Researcher: The target is an antitoxin SocA-like Panacea domain-containing protein from Thermoanaerobacterales.

Target sequence: MSDTLKEYANIIELLNIAGEIDGRKKIQKIVYILKNLGVNFVENFYFHYYGPYSDTLTIELEELKMMNIIEEEKNDNGLFPKYKYKLKKEIDIQHNLDKYKDLIEELNNQKSRFLELVSTIIYFEHEGYPRDKIVNKIKIVKSDKNYTDEEIDSAFNFLKVIHDEYGFDTI

Starting minibinder: SAEYLKLTDDEIREEIIKRAPVPFTDEQIDDMVKLFNHIIRLIDSGYLPEVEKSYKSPAEMVDDIIEDKLDKLHDLEDN

The two are predicted to dock like this:
């Protein structure tokens, strides 16, 4: 194991578990959600319109690309380019995320639209808003996304399930 | 207030065209201009006080809007 890679260990392990993560915003949301559950990610987040964002995580991903450890694969087969993050080769750096493996795979299987909704709810909950006010804020703030009541309910239920399963155990 | 983030519609269009990774249609650019102004109104009204401080420049907002547009378009291709 390389000592130069220790500061990236959680990001590398995340990509080992997830395989590929589609896009810069999706990896930001996944790391933010895991950090909210108590996973020891050191990256600081603040809230852009579309959700949590970490300058540190962005810099770390660019550094890993320059070190030839990860790649951002561009797929031009459709009308618009798609970008994916993945490890260029398997690296056995740590096993600190093993208990979150199923959660990481589930988060990575969700669409960015759903993860944006989940991370937005987390943000407003941390601001102290009750559920009914969060729902109203989502409908006003994210009106361009046309989130249905069913989608919003699903995001709250998802958070309750993952908090009960993972967050409760880490308290 | 969001004064440091404000651009005219023409300035927003110019930033979108300059920063775009693909040539967007006029309709797609119009949608992004509307969204930029929607975000500014939300910040000015106090709905999103933390977001105002999160963006360092209007160019950073345009970058976020472009990335979101690409995500939406990718979702349509997958469906």
């Amino acid at each position: 194991m390389s000592d130069t890679l220790k500061e990236y260990a959680n990001i590398i392990e995340l990509l080992n578990i997830a395989g590929e993560i589609d896009g810069r915003k999706k990896i930001q949301k996944i790391v933010y959600i895991l950090k909210n559950l108590g996973v020891n990610f050191v990256e600081n987040f603040y809230f852009h319109y579309y959700g949590p964002y970490s300058d540190t995580l962005t810099i770390e991903l660019e550094e890993l690309k320059m070190m030839n450890i990860i790649e951002e694969e561009k797929n031009d087969n459709g009308l618009f380019p798609k970008y994916k993050y993945k490890l260029k080769k398997e690296i056995d750096i740590q096993h600190n995320l093993d208990k979150y493996k199923d959660l990481i795979e589930e988060l990575n299987n969700q669409k960015s639209r759903f993860l944006e909704l989940v991370s937005t709810i987390i943000y407003f909950e941390h601001e102290g808003y009750p559920r009914d006010k969060i729902v109203n804020k989502i409908k006003i703030v994210k009106s361009d996304k046309n989130y249905t009541d069913e989608e919003i309910d699903s995001a709250f239920n998802f958070l309750k399930v993952i908090h009960d399963e993972y967050g409760f155990d880490t308290i | 207030s969001a004064e440091y983030l404000k651009l005219t519609d023409d300035e927003i269009r110019e930033e979108i065209i300059k920063r775009a990774p693909v040539p967007f249609t006029d309709e797609q650019i119009d949608d992004m201009v509307k969204l930029f102004n929607h975000i500014i109104r939300l910040i000015d009204s106090g709905y999103l006080p933390e977001v105002e401080k999160s963006y360092k420049s209007p160019a950073e907002m345009v970058d976020d809007i472009i990335e979101d547009k690409l995500d939406k378009l990718h979702d349509l291709e997958d469906n």

Modeller: All structures and outcomes here are computed by a model, and none is measured.

Researcher: The first step puts E50W in a binder loop and I65F in helix 3. What happens?

Modeller: The pair is predicted to be neutral, so the starting design remains the reference. Binder E50 lies against target Y123, near the like-charged E127. Tryptophan removes that charge, packs against target F47, Y123 and F124, and hydrogen-bonds to the H48 backbone. Binder F65 makes fuller contact with target Y50. Two contacts with target V141 disappear, however, perhaps offsetting the gains.

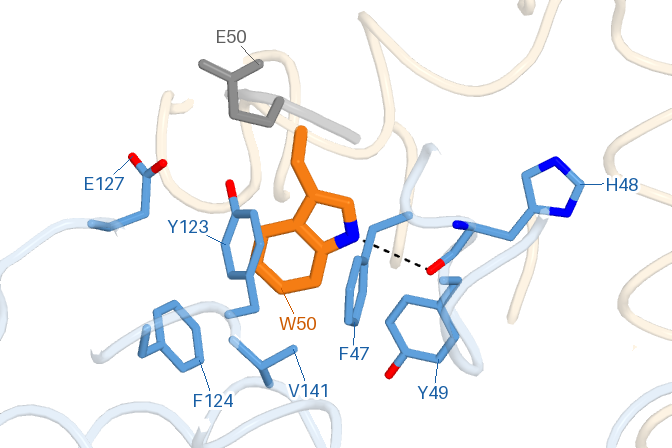
E50W near target F47, Y123 and F124, with the old side chain gray, the new one orange and target residues blue. Only one of the repeated predictions is pictured each time, with dashes for its possible hydrogen bonds; the text counts only contacts that most of the models share.

Researcher: What about D64S with D68G, both in helix 3?

Modeller: Predicted binding is much weaker, and the binder cannot be placed reliably. In the reference, binder D64 hydrogen-bonds to target H48, D68 forms a salt bridge with target K145, and both rest on target Y50. Serine and glycine probably cannot reach as far, and glycine may also loosen the helix.

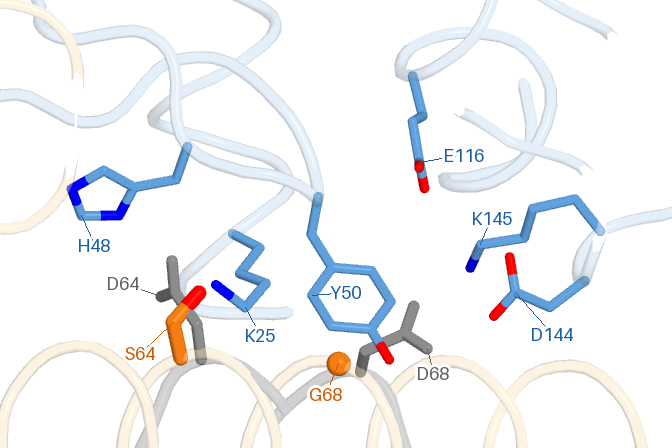
D64S and D68G with target K25, H48, Y50 and K145.

Researcher: And L42K in helix 2, together with D64E and D68N?

Modeller: This combination is predicted to be very harmful, again leaving the binding position uncertain. Lysine replaces a leucine lying against target V141, glutamate lengthens the side chain beside target H48, and asparagine removes the charge facing target K145. This step alone cannot separate their effects.

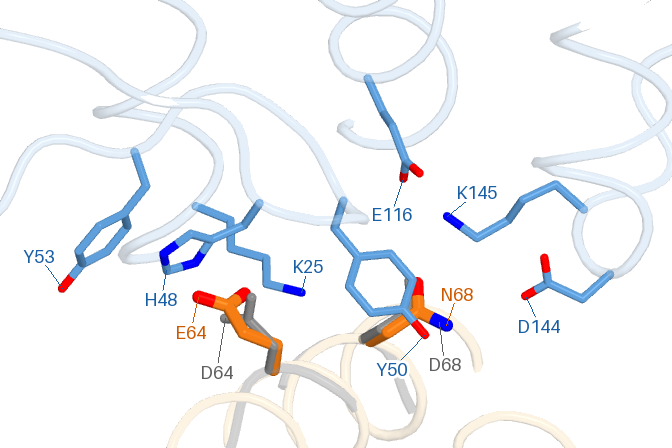
D64E and D68N, laid onto the earlier design's pose, near target H48, Y50 and K145.

Researcher: How does the binder fare with V22F, D68N and K72E?

Modeller: It is expected to be a stronger binder and becomes the reference. Binder D68 pairs with target K145 but also sits near the acidic E116 and D144. Neutral N68 keeps a hydrogen bond to K145 and the packing on target Y50, presumably with less repulsion. At binder position 72, a salt bridge to target D144 gives way to one with K145. In the binder's loop, F22 offers target F80 and P81 a larger surface than valine. Any of the three could contribute.

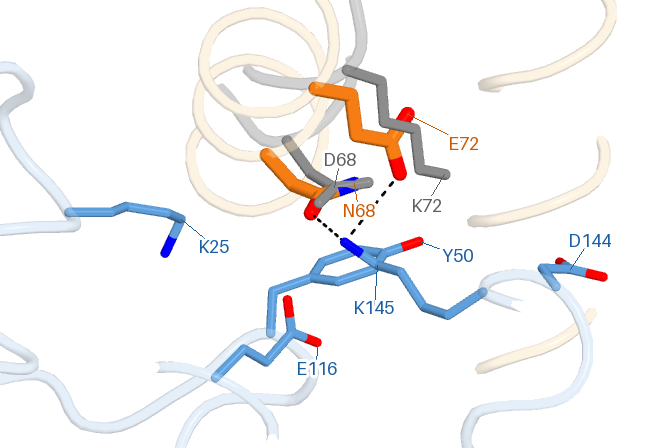
D68N and K72E beside target Y50, E116, D144 and K145.

Researcher: From there, what do L42K and H74N do?

Modeller: They are predicted to strengthen binding, and both carry forward. Binder L42 only packs against target Y49 in the reference. Lysine's long, amine-tipped side chain hydrogen-bonds to target Y49 and S143 and to the backbone of I140 and V141. In helix 3, binder N74 merely grazes target D22 and K82, which histidine packed against, so lysine seems the likelier contributor. With K42 and N68 both accepted, suspicion for the third step falls on D64E.

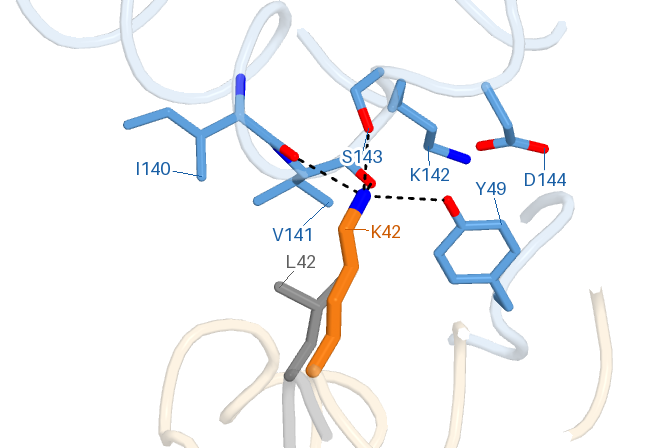
L42K among target Y49, I140, V141 and S143.

Researcher: What comes of I39A, L48Y and D75E?

Modeller: Together they are predicted to be strongly deleterious, with no dependable model of the complex. Binder I39 and L48 both cover target Y49, and L48 also meets V141. Alanine may leave a gap, while tyrosine may crowd the site. Binder D75 hydrogen-bonds to the backbone of target S112 and R113, an arrangement that longer glutamate could overshoot.

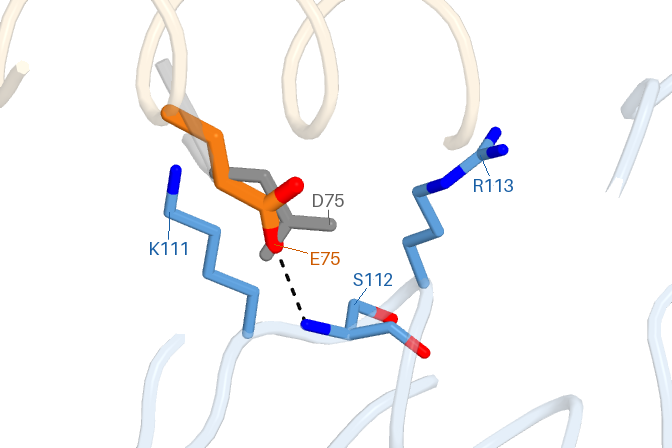
D75E beside target K111, S112 and R113.

Researcher: What about K6D in an early loop and R41E in helix 2?

Modeller: Predicted binding is far weaker. Neither position touches the target consistently, before or after, so direct contacts do not explain it. Binder K42 does lose its hydrogen bond to target Y49. Two charge reversals might disturb the binder's fold or its overall attraction to the target.

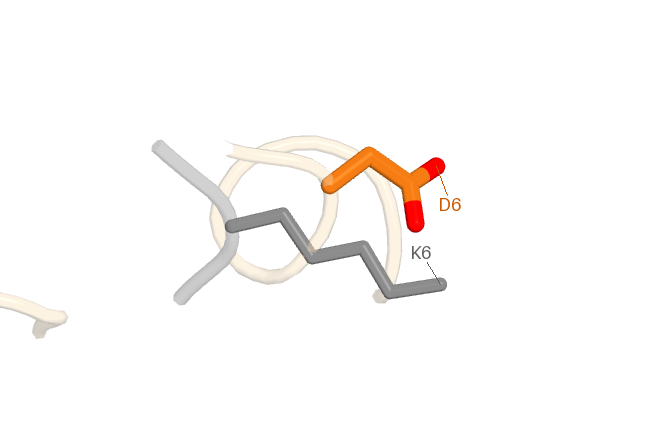
K6D, with no target residue close enough to be drawn.

Researcher: Suppose three starting residues return, through K42L, N68D and N74H.

Modeller: That is predicted to weaken binding. Binder L42 packs against target Y49 and V141 but cannot make lysine's hydrogen bonds. Binder D68 regains its salt bridge to target K145, along with the nearby negative charges of E116 and D144. Binder H74 adds contacts with target F80, P81 and K82, apparently too little to compensate.

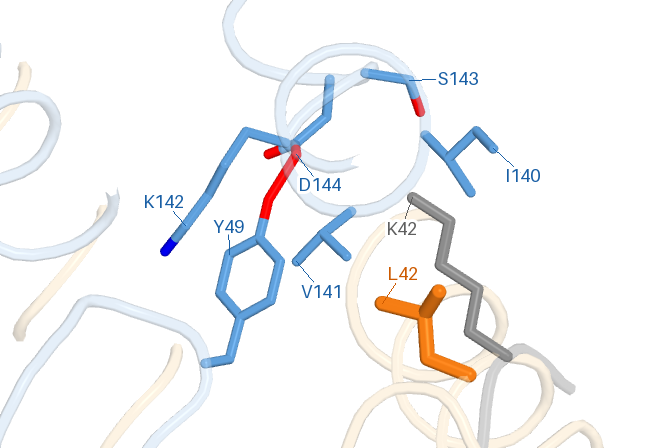
K42L near target Y49, V141 and S143.

Researcher: How about D31E and H38L, both in helix 2?

Modeller: The pair is predicted to be beneficial, and this design becomes the reference. Binder position 31 has no lasting target contact with either acid. Binder H38 only brushes target Y49 and S143, whereas leucine packs against D144, and binder K42 gains a salt bridge to that same aspartate. Leucine may help the lysine settle there, though its effect is not isolated.

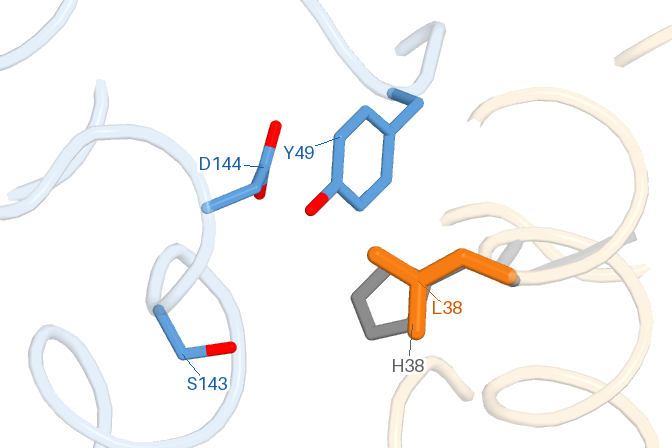
H38L beside target Y49, S143 and D144.

Researcher: What is the effect of V51E with N74K?

Modeller: This variant is expected to be a weaker binder. Binder V51, in the loop after helix 2, nestles against target H48 and Y49. Glutamate loses those contacts, plausibly because a charged group prefers water to these rings. Binder position 74 touches target F80 as either asparagine or lysine, which points more toward V51E.

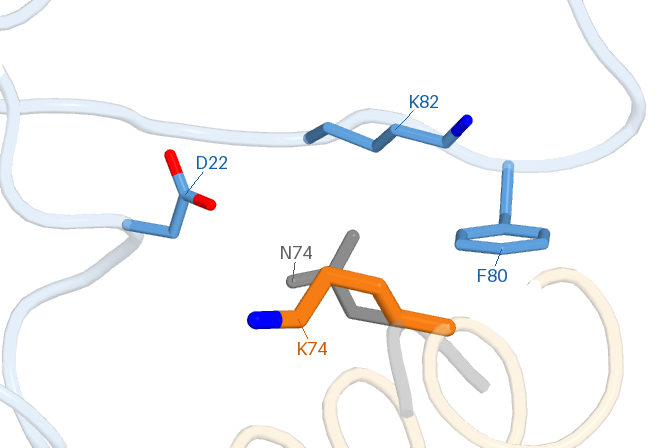
N74K near target D22, F80 and K82.

Researcher: And K56Q with N68T?

Modeller: These substitutions are predicted to be harmful. The salt bridge from binder loop residue K56 to target D55 becomes a hydrogen bond without the charge pairing. Binder T68 still rests on target Y50 but loses the hydrogen bond to K145. Either loss could matter.

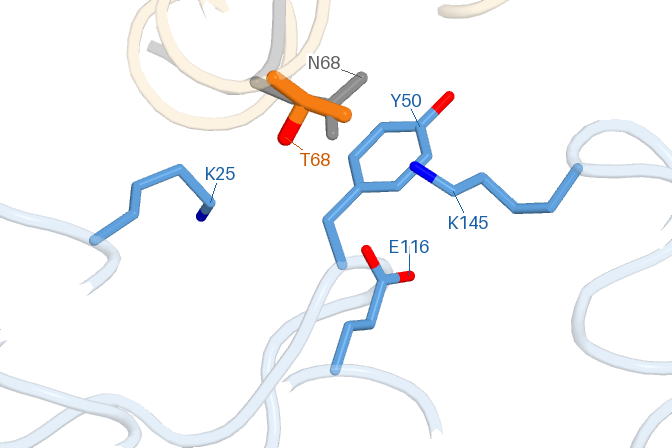
N68T with target Y50, E116 and K145.

Researcher: What happens with the loop substitutions F22V and Y55F?

Modeller: Predicted binding is much weaker. Binder F22 now spans target L79, F80 and P81, while valine reaches only P81. Binder F55 packs against target H48 and Y49, but tyrosine's hydrogen bond to the Y49 backbone is gone, as fits the missing hydroxyl. The neighbouring binder S54 also loses its hydrogen bond to the target F47 backbone.

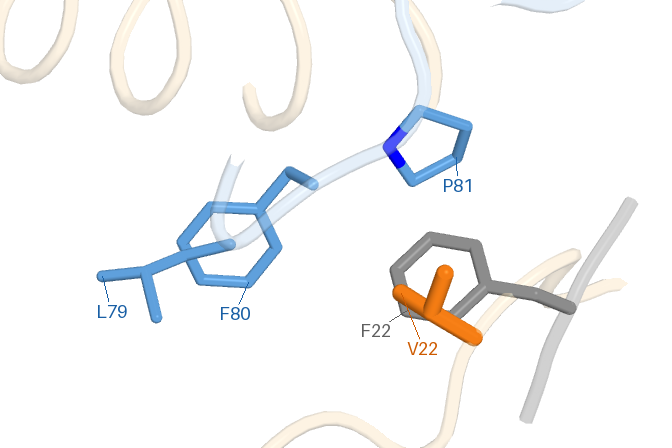
F22V beside target L79, F80 and P81.

Researcher: What do E50K and L73E give?

Modeller: They are predicted to weaken binding sharply, and no trustworthy binding position emerges. Binder E50 rests on target Y123, and lysine might seem suited to the nearby E127. However, L73E puts a charge where helix 3 meets the hydrophobic ring of target F80. Since position 50 accepted tryptophan earlier, L73E is a reasonable suspect, although lysine could also be responsible.

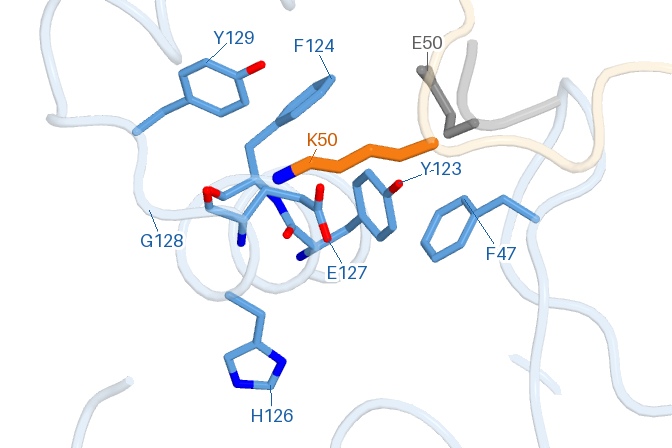
E50K, laid onto the earlier design's pose, near target Y123, F124 and E127.

Researcher: How do D64V and D71S in helix 3 compare with the reference?

Modeller: They are predicted to be highly deleterious. Binder D64 forms a salt bridge with target K25, packs against H48 and Y50, and hydrogen-bonds to the backbone of Y49 and Y50. Valine keeps only the Y50 packing. Binder S71 retains a hydrogen bond to target S112 but loses aspartate's salt bridge to K29. Two target lysines thus lose their acidic partners, a likely source of the penalty.

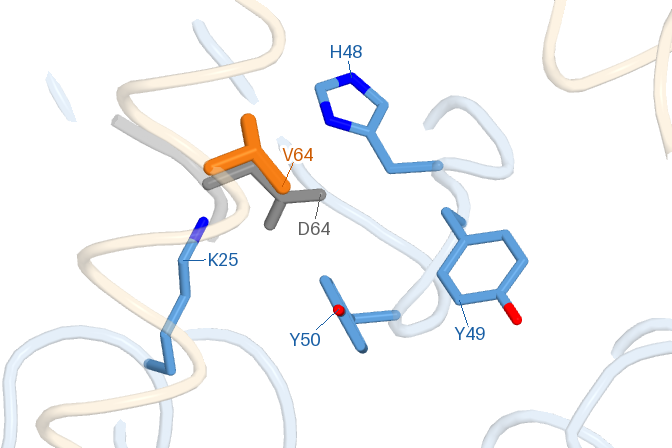
D64V among target K25, H48, Y49 and Y50.

Researcher: What about K42N and N68S?

Modeller: The result is expected to be a weaker binder. Short, neutral N42 keeps the hydrogen bond to target Y49 but loses lysine's links to V141, S143 and D144. Binder S68 preserves both the packing on target Y50 and the hydrogen bond to K145, so position 42 is the more probable cause.

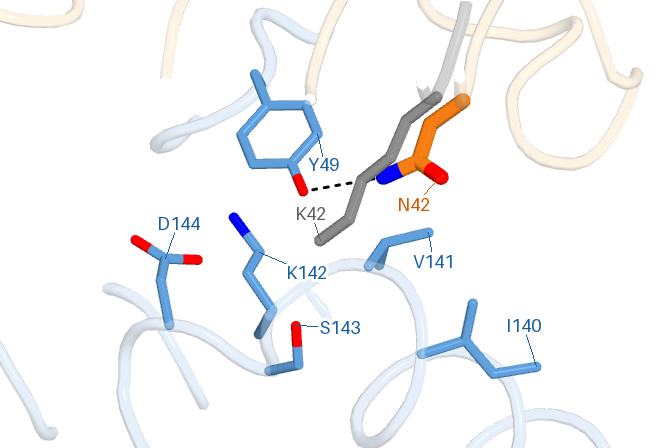
K42N near target Y49, V141, S143 and D144.

Researcher: And E50D combined with Y55F?

Modeller: This pair is predicted to be very harmful. The shorter binder D50 hardly reaches target Y123, and binder F55 again lacks the hydrogen bond to the target Y49 backbone. Both variants containing Y55F show large predicted losses, which suggests the hydroxyl matters, though it is never removed alone.

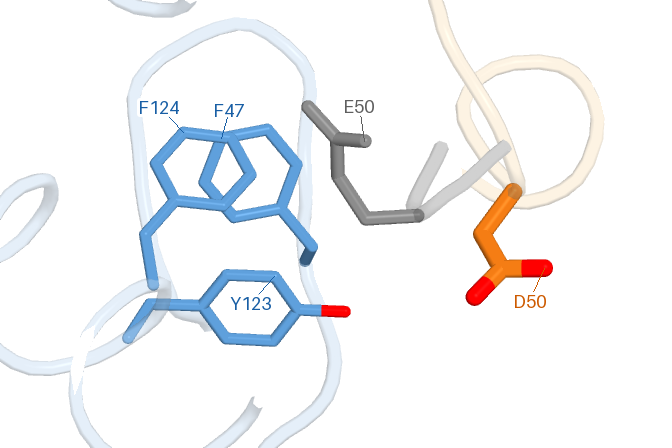
E50D beside target F47, Y123 and F124.

Researcher: Which design comes out best overall?

Modeller: The reference from the ninth step, carrying V22F, D31E, H38L, L42K, D68N, K72E and H74N. Its interface is modelled with confidence, and predicted binding is far stronger than at the start.

Final sequence: SAEYLKLTDDEIREEIIKRAPFPFTDEQIDEMVKLFNLIIRKIDSGYLPEVEKSYKSPAEMVDDIIENKLDELNDLEDN

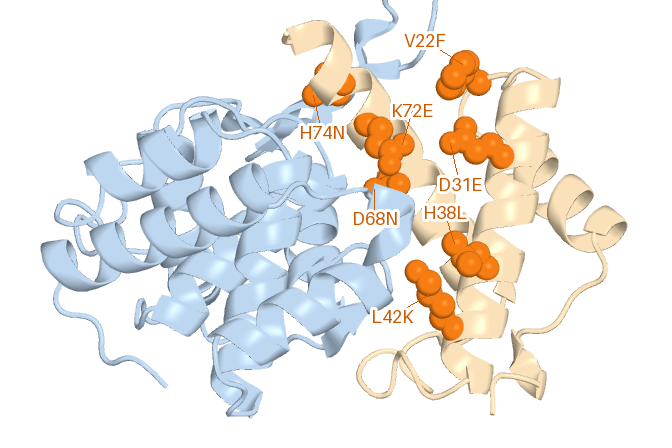
The whole final complex, with the target pale blue, the binder pale orange and side chains that differ from the start as orange spheres.

Researcher: What does this target want from a binder?

Modeller: Substitutions come in groups, so individual preferences are inferences. Around target H48, Y49 and Y50, the predictions favor hydrophobic binder residues I39, L48 and V51, alongside backbone hydrogen bonds from Y55 and D64. Aspartate looks particularly suited to position 64, since variants with serine, glutamate or valine all show much weaker predicted binding.

Near target V141 to K145, they favor a long, positive side chain at binder position 42, leucine at 38, neutral asparagine at 68 and glutamate at 72. Target F80 and its neighbours appear to prefer hydrophobic cover from binder F22 and L73. Binder K56 and D71 supply opposite charges for target D55 and K29, while D75 holds the backbone at target S112 and R113.

The predictions argue against putting acids at binder positions 51 and 73, shortening K42, removing the Y55 hydroxyl or stripping the charges from D64 and D71. They also discourage assuming that charges outside the interface, such as binder K6 and R41, can be freely reversed.